Student: The target is Tautomerase cis-CaaD-like domain-containing protein.

Target sequence: MPYWEIFTPENAFTPDDKEQLSEAITSIYVDYVNLPRFYVVVLFKDMPKETMYVGGKANNNFVRIRLDHIARQMETAEVRALMMTVAEEKLAPFIKERGYDWEIHIDETPMDLWRTQGLVPPPPESDMEKLWAKENRPIPYDVAAS

Starting minibinder sequence: GLSRRRQLRRAKRRIRRDLRDLLGRHARFAKRIYRKSVREHGNENTLEARMAKKLYNDLPKDYERRLKAMLKRAKKKYSQ

Predicted complex (target, then binder):
Amino acid sequence: MPYWEIFTPENAFTPDDKEQLSEAITSIYVDYVNLPRFYVVVLFKDMPKETMYVGGKANNNFVRIRLDHIARQMETAEVRALMMTVAEEKLAPFIKERGYDWEIHIDETPMDLWRTQGLVPPPPESDMEKLWAKENRPIPYDVAAS
Amino acid sequence: GLSRRRQLRRAKRRIRRDLRDLLGRHARFAKRIYRKSVREHGNENTLEARMAKKLYNDLPKDYERRLKAMLKRAKKKYSQ
């Protein structure tokens, strides 16, 4: 499950901005790795003035992004570099091109440390994962049989 | 100082140049990774080759979309 936390200055994004950026982020995973759309969770957090500090000074023009990847692991330096380039392409219209300072990093969590609706997510590219993508929801299944 | 019309014209040229240069760097990067992966594996079925190919193929459309948005924002900034 890609989980994105986007910390912004107060009122940096309208509801329409959030919807468009969330869709742009979701498209990365759908288009590049065929994840179920519902795997992608994006949380926007407005930060009050004087709560974001960079280099020991308050910065009220800074967008900080962190995210976790679970459903797919980026095993090579090439995949990691491609991911960072794709992320920059999707984020730039909302962040860099609007004059914000910003920083992003990605964590990876072992897939066996993940549950959705109490279910064990199916293996990458399995038939059950494809069914979850088609239905866009978790579906109970027999983990021992998969 | 520069008039607003002259400032807008300069901003448009900078935007076009910077965006073209950025997307050129991304295209060369994607192409390099694609070629290396295909050479190493004998096919394009790896994740890195598929991602690199898609990134490369999407860049022209992304360029047009970003350029339009940046020019619109510049027009608003210097036309007020």

All structures and binding outcomes here are computed predictions, not laboratory measurements.

What happens with L23→I and H26→D in the binder's first helix?

Tutor: Predicted affinity is about unchanged, so the starting design remains the running best. Binder H26 rests against target T85 and E89, hydrogen bonding to the latter; aspartate gives that up and puts a negative charge near E89. Binder position 23 stops grazing E89, and binder M51 loses target M83. The contacts don't explain why these losses are tolerated.

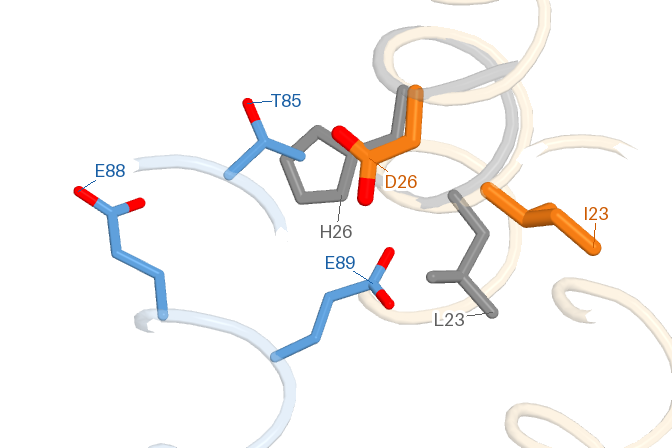
Binder H26→D and L23→I with target T85, E88 and E89, showing old side chains in gray, new ones in orange and target residues in blue. In every panel, a dashed line is a polar contact in that particular model; the description keeps to bonds found in a majority of the models.

Student: What about H26→E, with E48→L in the second helix?

Tutor: Computed binding goes down sharply, and the candidate cannot be placed reliably on the target. Glutamate might repel target E89, but aspartate there is tolerated, so charge alone is a poor explanation. Replacing binder E48, which lies against target V79, may also matter.

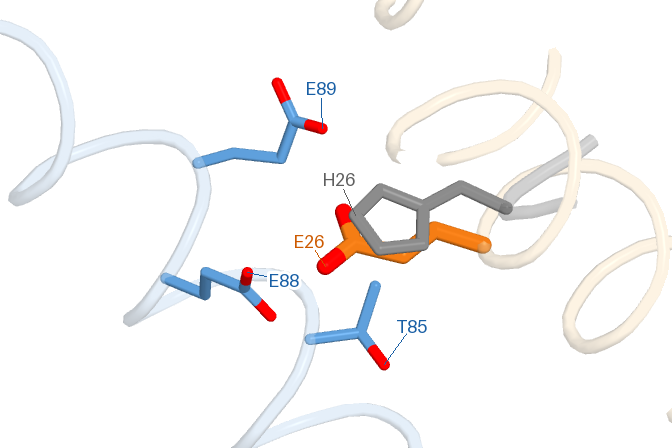
Binder H26→E, overlaid on the earlier design's pose, with target T85, E88 and E89.

Student: How do E48→D and L55→E fare, both in the second helix?

Tutor: This is expected to be a much weaker binder, and its position on the target is uncertain. Binder L55 normally covers target T85 and V86, where burying a charge is probably costly. Shortening binder E48 could also disturb its contact with target V79.

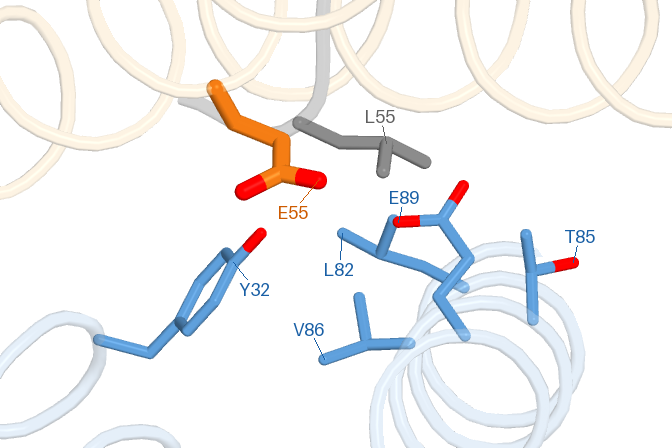
Binder L55→E with target Y32, L82, T85, V86 and E89.

Student: And F29→D with A52→L, one in each helix?

Tutor: Predicted affinity falls steeply, with no dependable model of the complex. Binder F29 sits against target A81 and L82, and binder A52 also meets L82. Aspartate is ill suited to that nonpolar patch, while leucine may crowd a space that fits alanine. Either could be responsible.

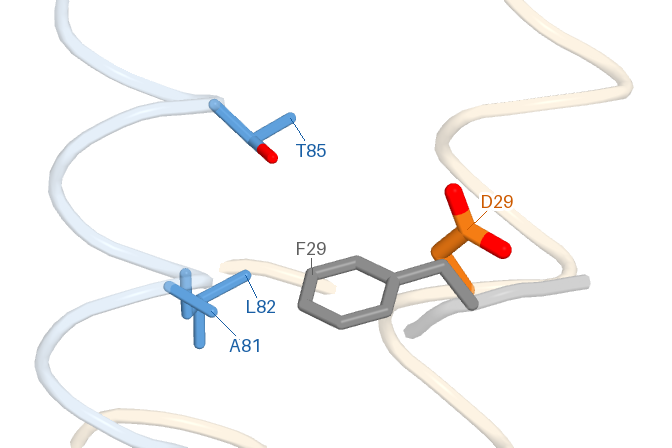
Binder F29→D with target A81, L82 and T85.

Student: What do S37→Y in the first helix and K75→E in the second do?

Tutor: Computed binding goes up, and both substitutions enter the running best. Binder S37 has no lasting contact, but the longer tyrosine reaches target E78, leaning against it and forming a hydrogen bond. That is the likelier source of the gain, since binder position 75 engages the target in neither form, though the substitutions aren't tested separately.

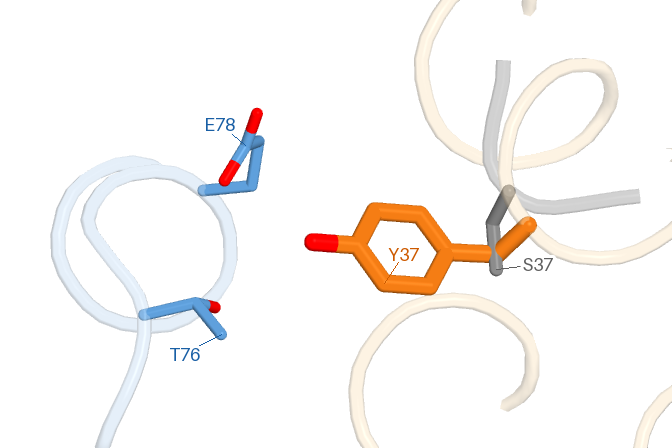
Binder S37→Y with target T76 and E78.

Student: From there, what about K54→I and R66→P in the second helix?

Tutor: Predicted affinity falls a long way. Binder R66 forms salt bridges with target E89 and E97; proline keeps only the contact with target P93 and may distort the helix. Isoleucine at binder position 54 keeps target Y32 but loses D31, an acid better matched to lysine. A new salt bridge from binder D62 to target K90 evidently doesn't compensate.

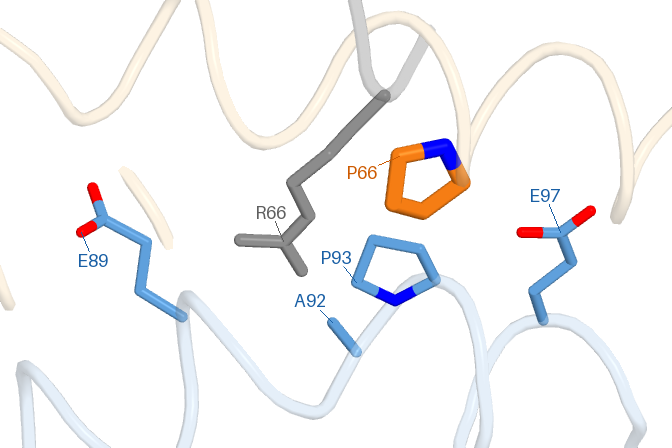
Binder R66→P with target E89, A92, P93 and E97.

Student: How does the candidate with I33→E and R50→K compare?

Tutor: It is expected to be a far weaker binder, and no trustworthy bound arrangement emerges. Binder I33, in the first helix, nestles against target E78 and L82, so glutamate would face both a like charge and a greasy side chain. That seems more disruptive than lysine at second-helix position 50, which retains the charge arginine uses to pair with target E125.

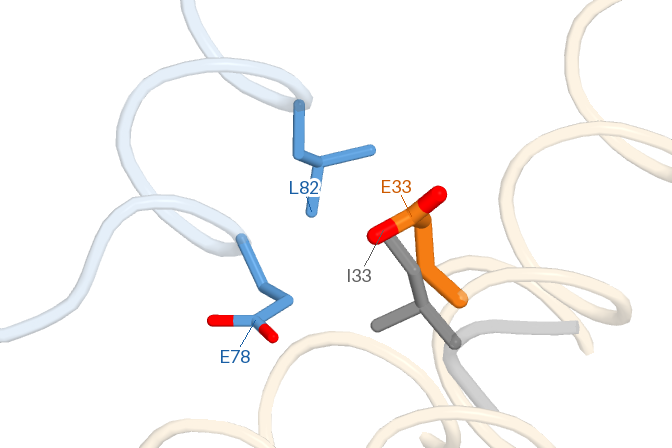
Binder I33→E with target E78 and L82.

Student: And M51→V with M70→A, both in the second helix?

Tutor: Computed binding goes down. Binder M51 spans target Y32, L82 and M83, whereas valine reaches only L82. Alanine at binder position 70 loses target E97. Both shorter side chains probably leave target surface uncovered. Other contacts shift too: binder D62 pairs with target K90, but binder R65 brings a like charge near that lysine.

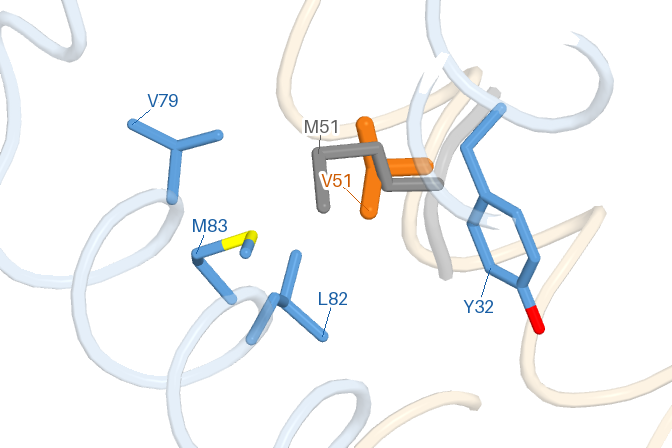
Binder M51→V with target Y32, V79, L82 and M83.

Student: What comes of L23→E with L59→P?

Tutor: Predicted affinity falls. Both binder leucines lightly brush target E89, and neither replacement keeps a contact. Salt bridges from binder R66 to target E89 and from binder R50 to target E125 also vanish. Proline lacks the backbone hydrogen a helix relies on, so it may unsettle the second helix, though the added acid could contribute.

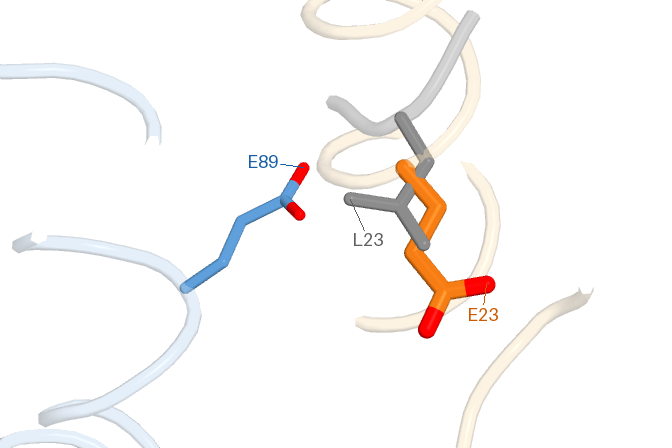
Binder L23→E with target E89.

Student: What about H26→R, with R65→K in the second helix?

Tutor: Predicted affinity rises, making this the running best. Binder R26 keeps histidine's contacts with target T85 and E89, and its long, positive side chain forms salt bridges with target E88 and E89. That charge match plausibly explains the gain, as neither residue at binder position 65 holds a contact.

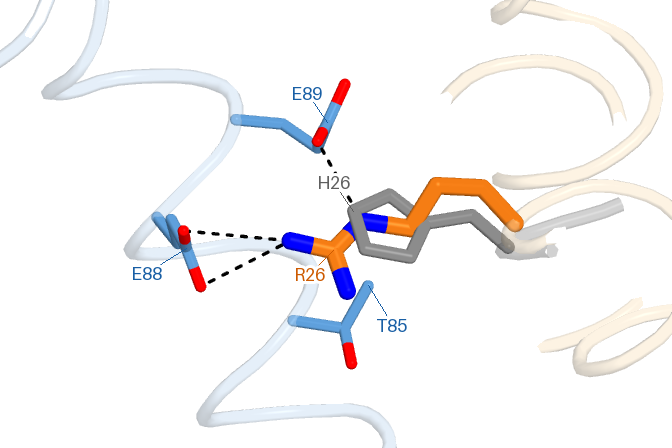
Binder H26→R with target T85, E88 and E89.

Student: How do A11→L and H41→E in the first helix fare?

Tutor: Computed binding stays about level, and the running best stands. Neither position engages the target before or after. Binder R50 loses its salt bridge to target E125, which suggests that pairing is dispensable.

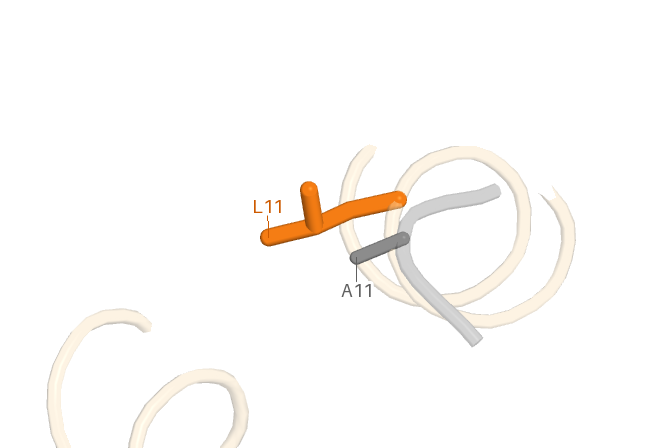
Binder A11→L, with no target residue near enough to draw.

Student: And R50→E together with L59→A?

Tutor: That candidate is expected to be a weaker binder. Reversing the charge of binder R50 removes its pairing with target E125. Binder L59 now sits against target E89, and alanine is too short to do so. Since the E125 pairing seems dispensable, the lost leucine may matter more, although the charge reversal could carry its own cost.

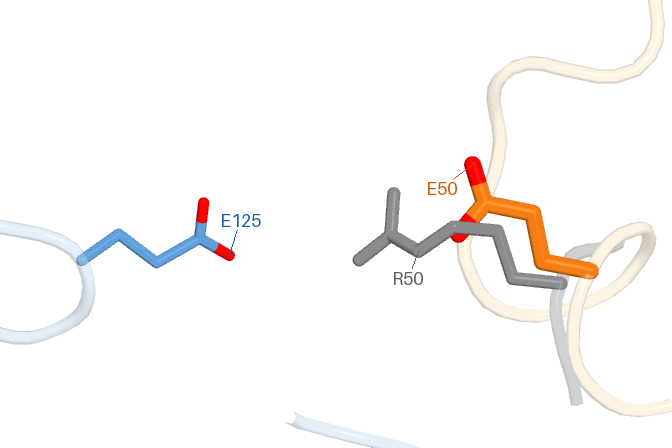
Binder R50→E with target E125.

Student: What happens with R26→Y and M70→K?

Tutor: Computed binding goes down. Tyrosine still lies against target T85 and E89, but offers a hydrogen bond to target E88 in place of arginine's salt bridges. Binder K70 gains a salt bridge to target E97, apparently too little to offset the charge lost at position 26.

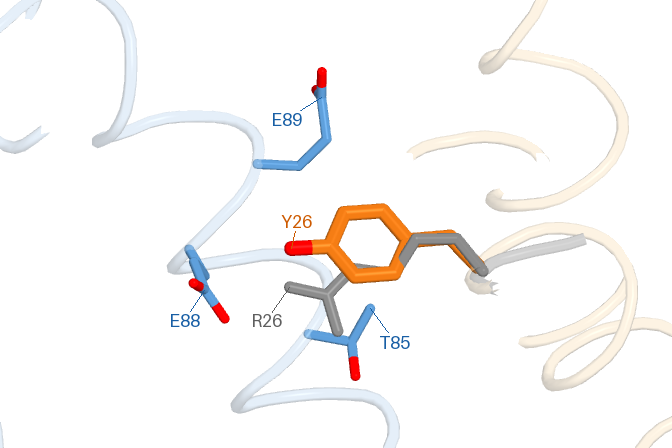
Binder R26→Y with target T85, E88 and E89.

Student: How about D18→E in the first helix and D62→K in the second?

Tutor: Predicted affinity falls. Binder position 18 makes no lasting contact either way. Binder D62 only skims target K90, and lysine puts a like charge beside it. Repulsion may shift the fit, since binder L55, R66 and R50 lose target V86, P93 and E125, respectively.

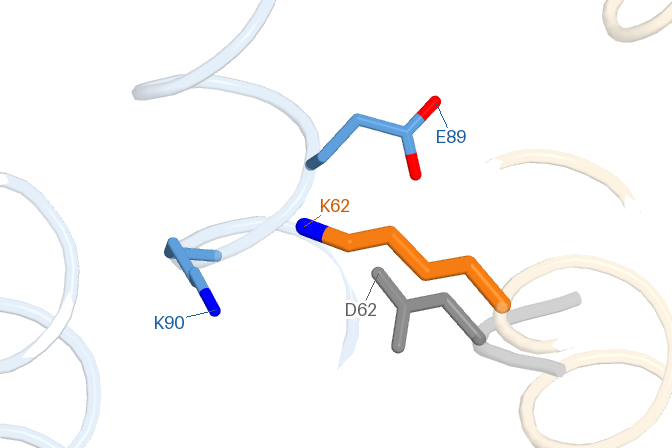
Binder D62→K with target E89 and K90.

Student: What do G1→S at the binder's tip and E64→P in its second helix do?

Tutor: Computed binding goes up, and both join the running best. Neither position holds onto the target before or after, and binder R50 loses target E125, so the contacts don't explain the gain. Evidently a proline in this helix is not always harmful.

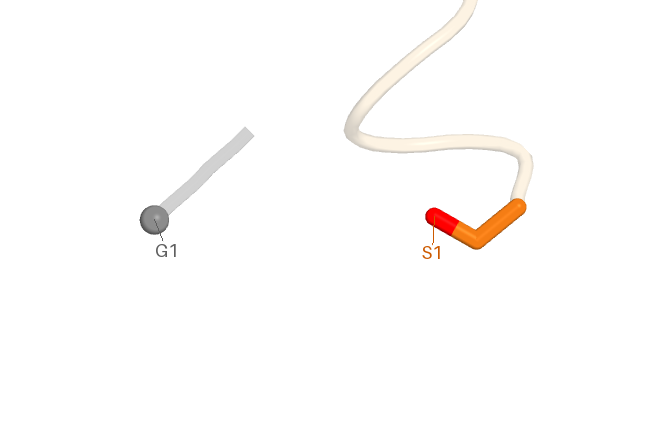
Binder G1→S, with the old binder overlaid on the new pose and no target residue near enough to draw.

Student: And R26→Y paired with L59→V?

Tutor: Predicted affinity falls sharply. Tyrosine again trades the salt bridges with target E88 and E89 for a hydrogen bond to E88. Valine only grazes target E89, where leucine rests firmly, and binder R73 loses its hydrogen bond to the backbone of target E97. The substitutions probably loosen the same acidic patch together.

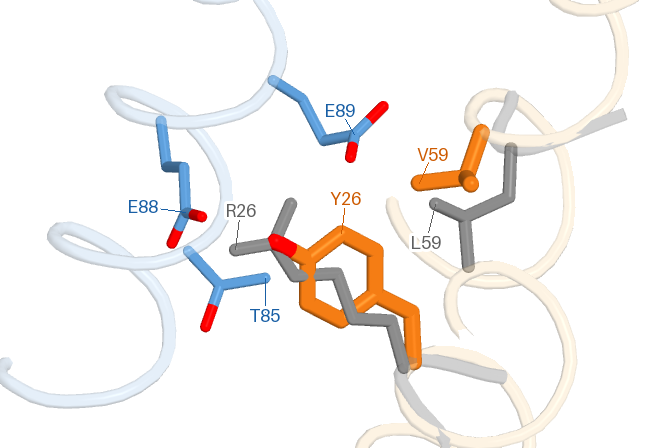
Binder R26→Y and L59→V with target T85, E88 and E89.

Student: Which design is best overall?

Tutor: The one carrying G1→S, H26→R, S37→Y, E64→P, R65→K and K75→E. It is expected to be a much stronger binder than the starting design, and its interface is modelled with confidence.

Final sequence: SLSRRRQLRRAKRRIRRDLRDLLGRRARFAKRIYRKYVREHGNENTLEARMAKKLYNDLPKDYPKRLKAMLKRAEKKYSQ

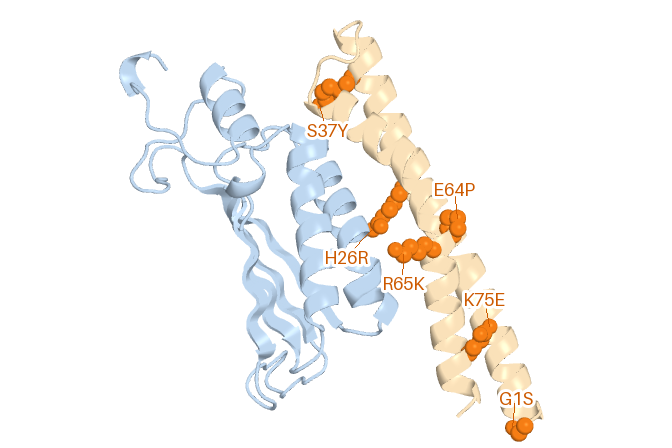
The whole final complex, with the target in pale blue, the binder in pale orange and side chains that differ from the start as orange spheres.

Student: So what does this target want from a binder?

Tutor: The predictions favor a nonpolar center flanked by partners for the target's acids, though paired substitutions make each position's role an inference. In the center, binder F29, I33, L47, M51, a small A52 and L55 cover the surface around target Y32, V79, L82 and V86.

Around it, they favor arginine at binder position 26 for target E88 and E89, and at 66 for target E89 and E97. Binder Y37 and K36 give target E78 a hydrogen bond and a positive charge, while binder L59 has the reach to meet target E89. Binder E48, K54 and M70 also seem worth keeping, against target T76, D31 and E97, respectively.

The predictions disfavor acids at binder positions 29, 33 and 55, shorter side chains at 51 and 59, tyrosine in place of R26, proline at 59 or 66, and a positive charge at 62 beside target K90.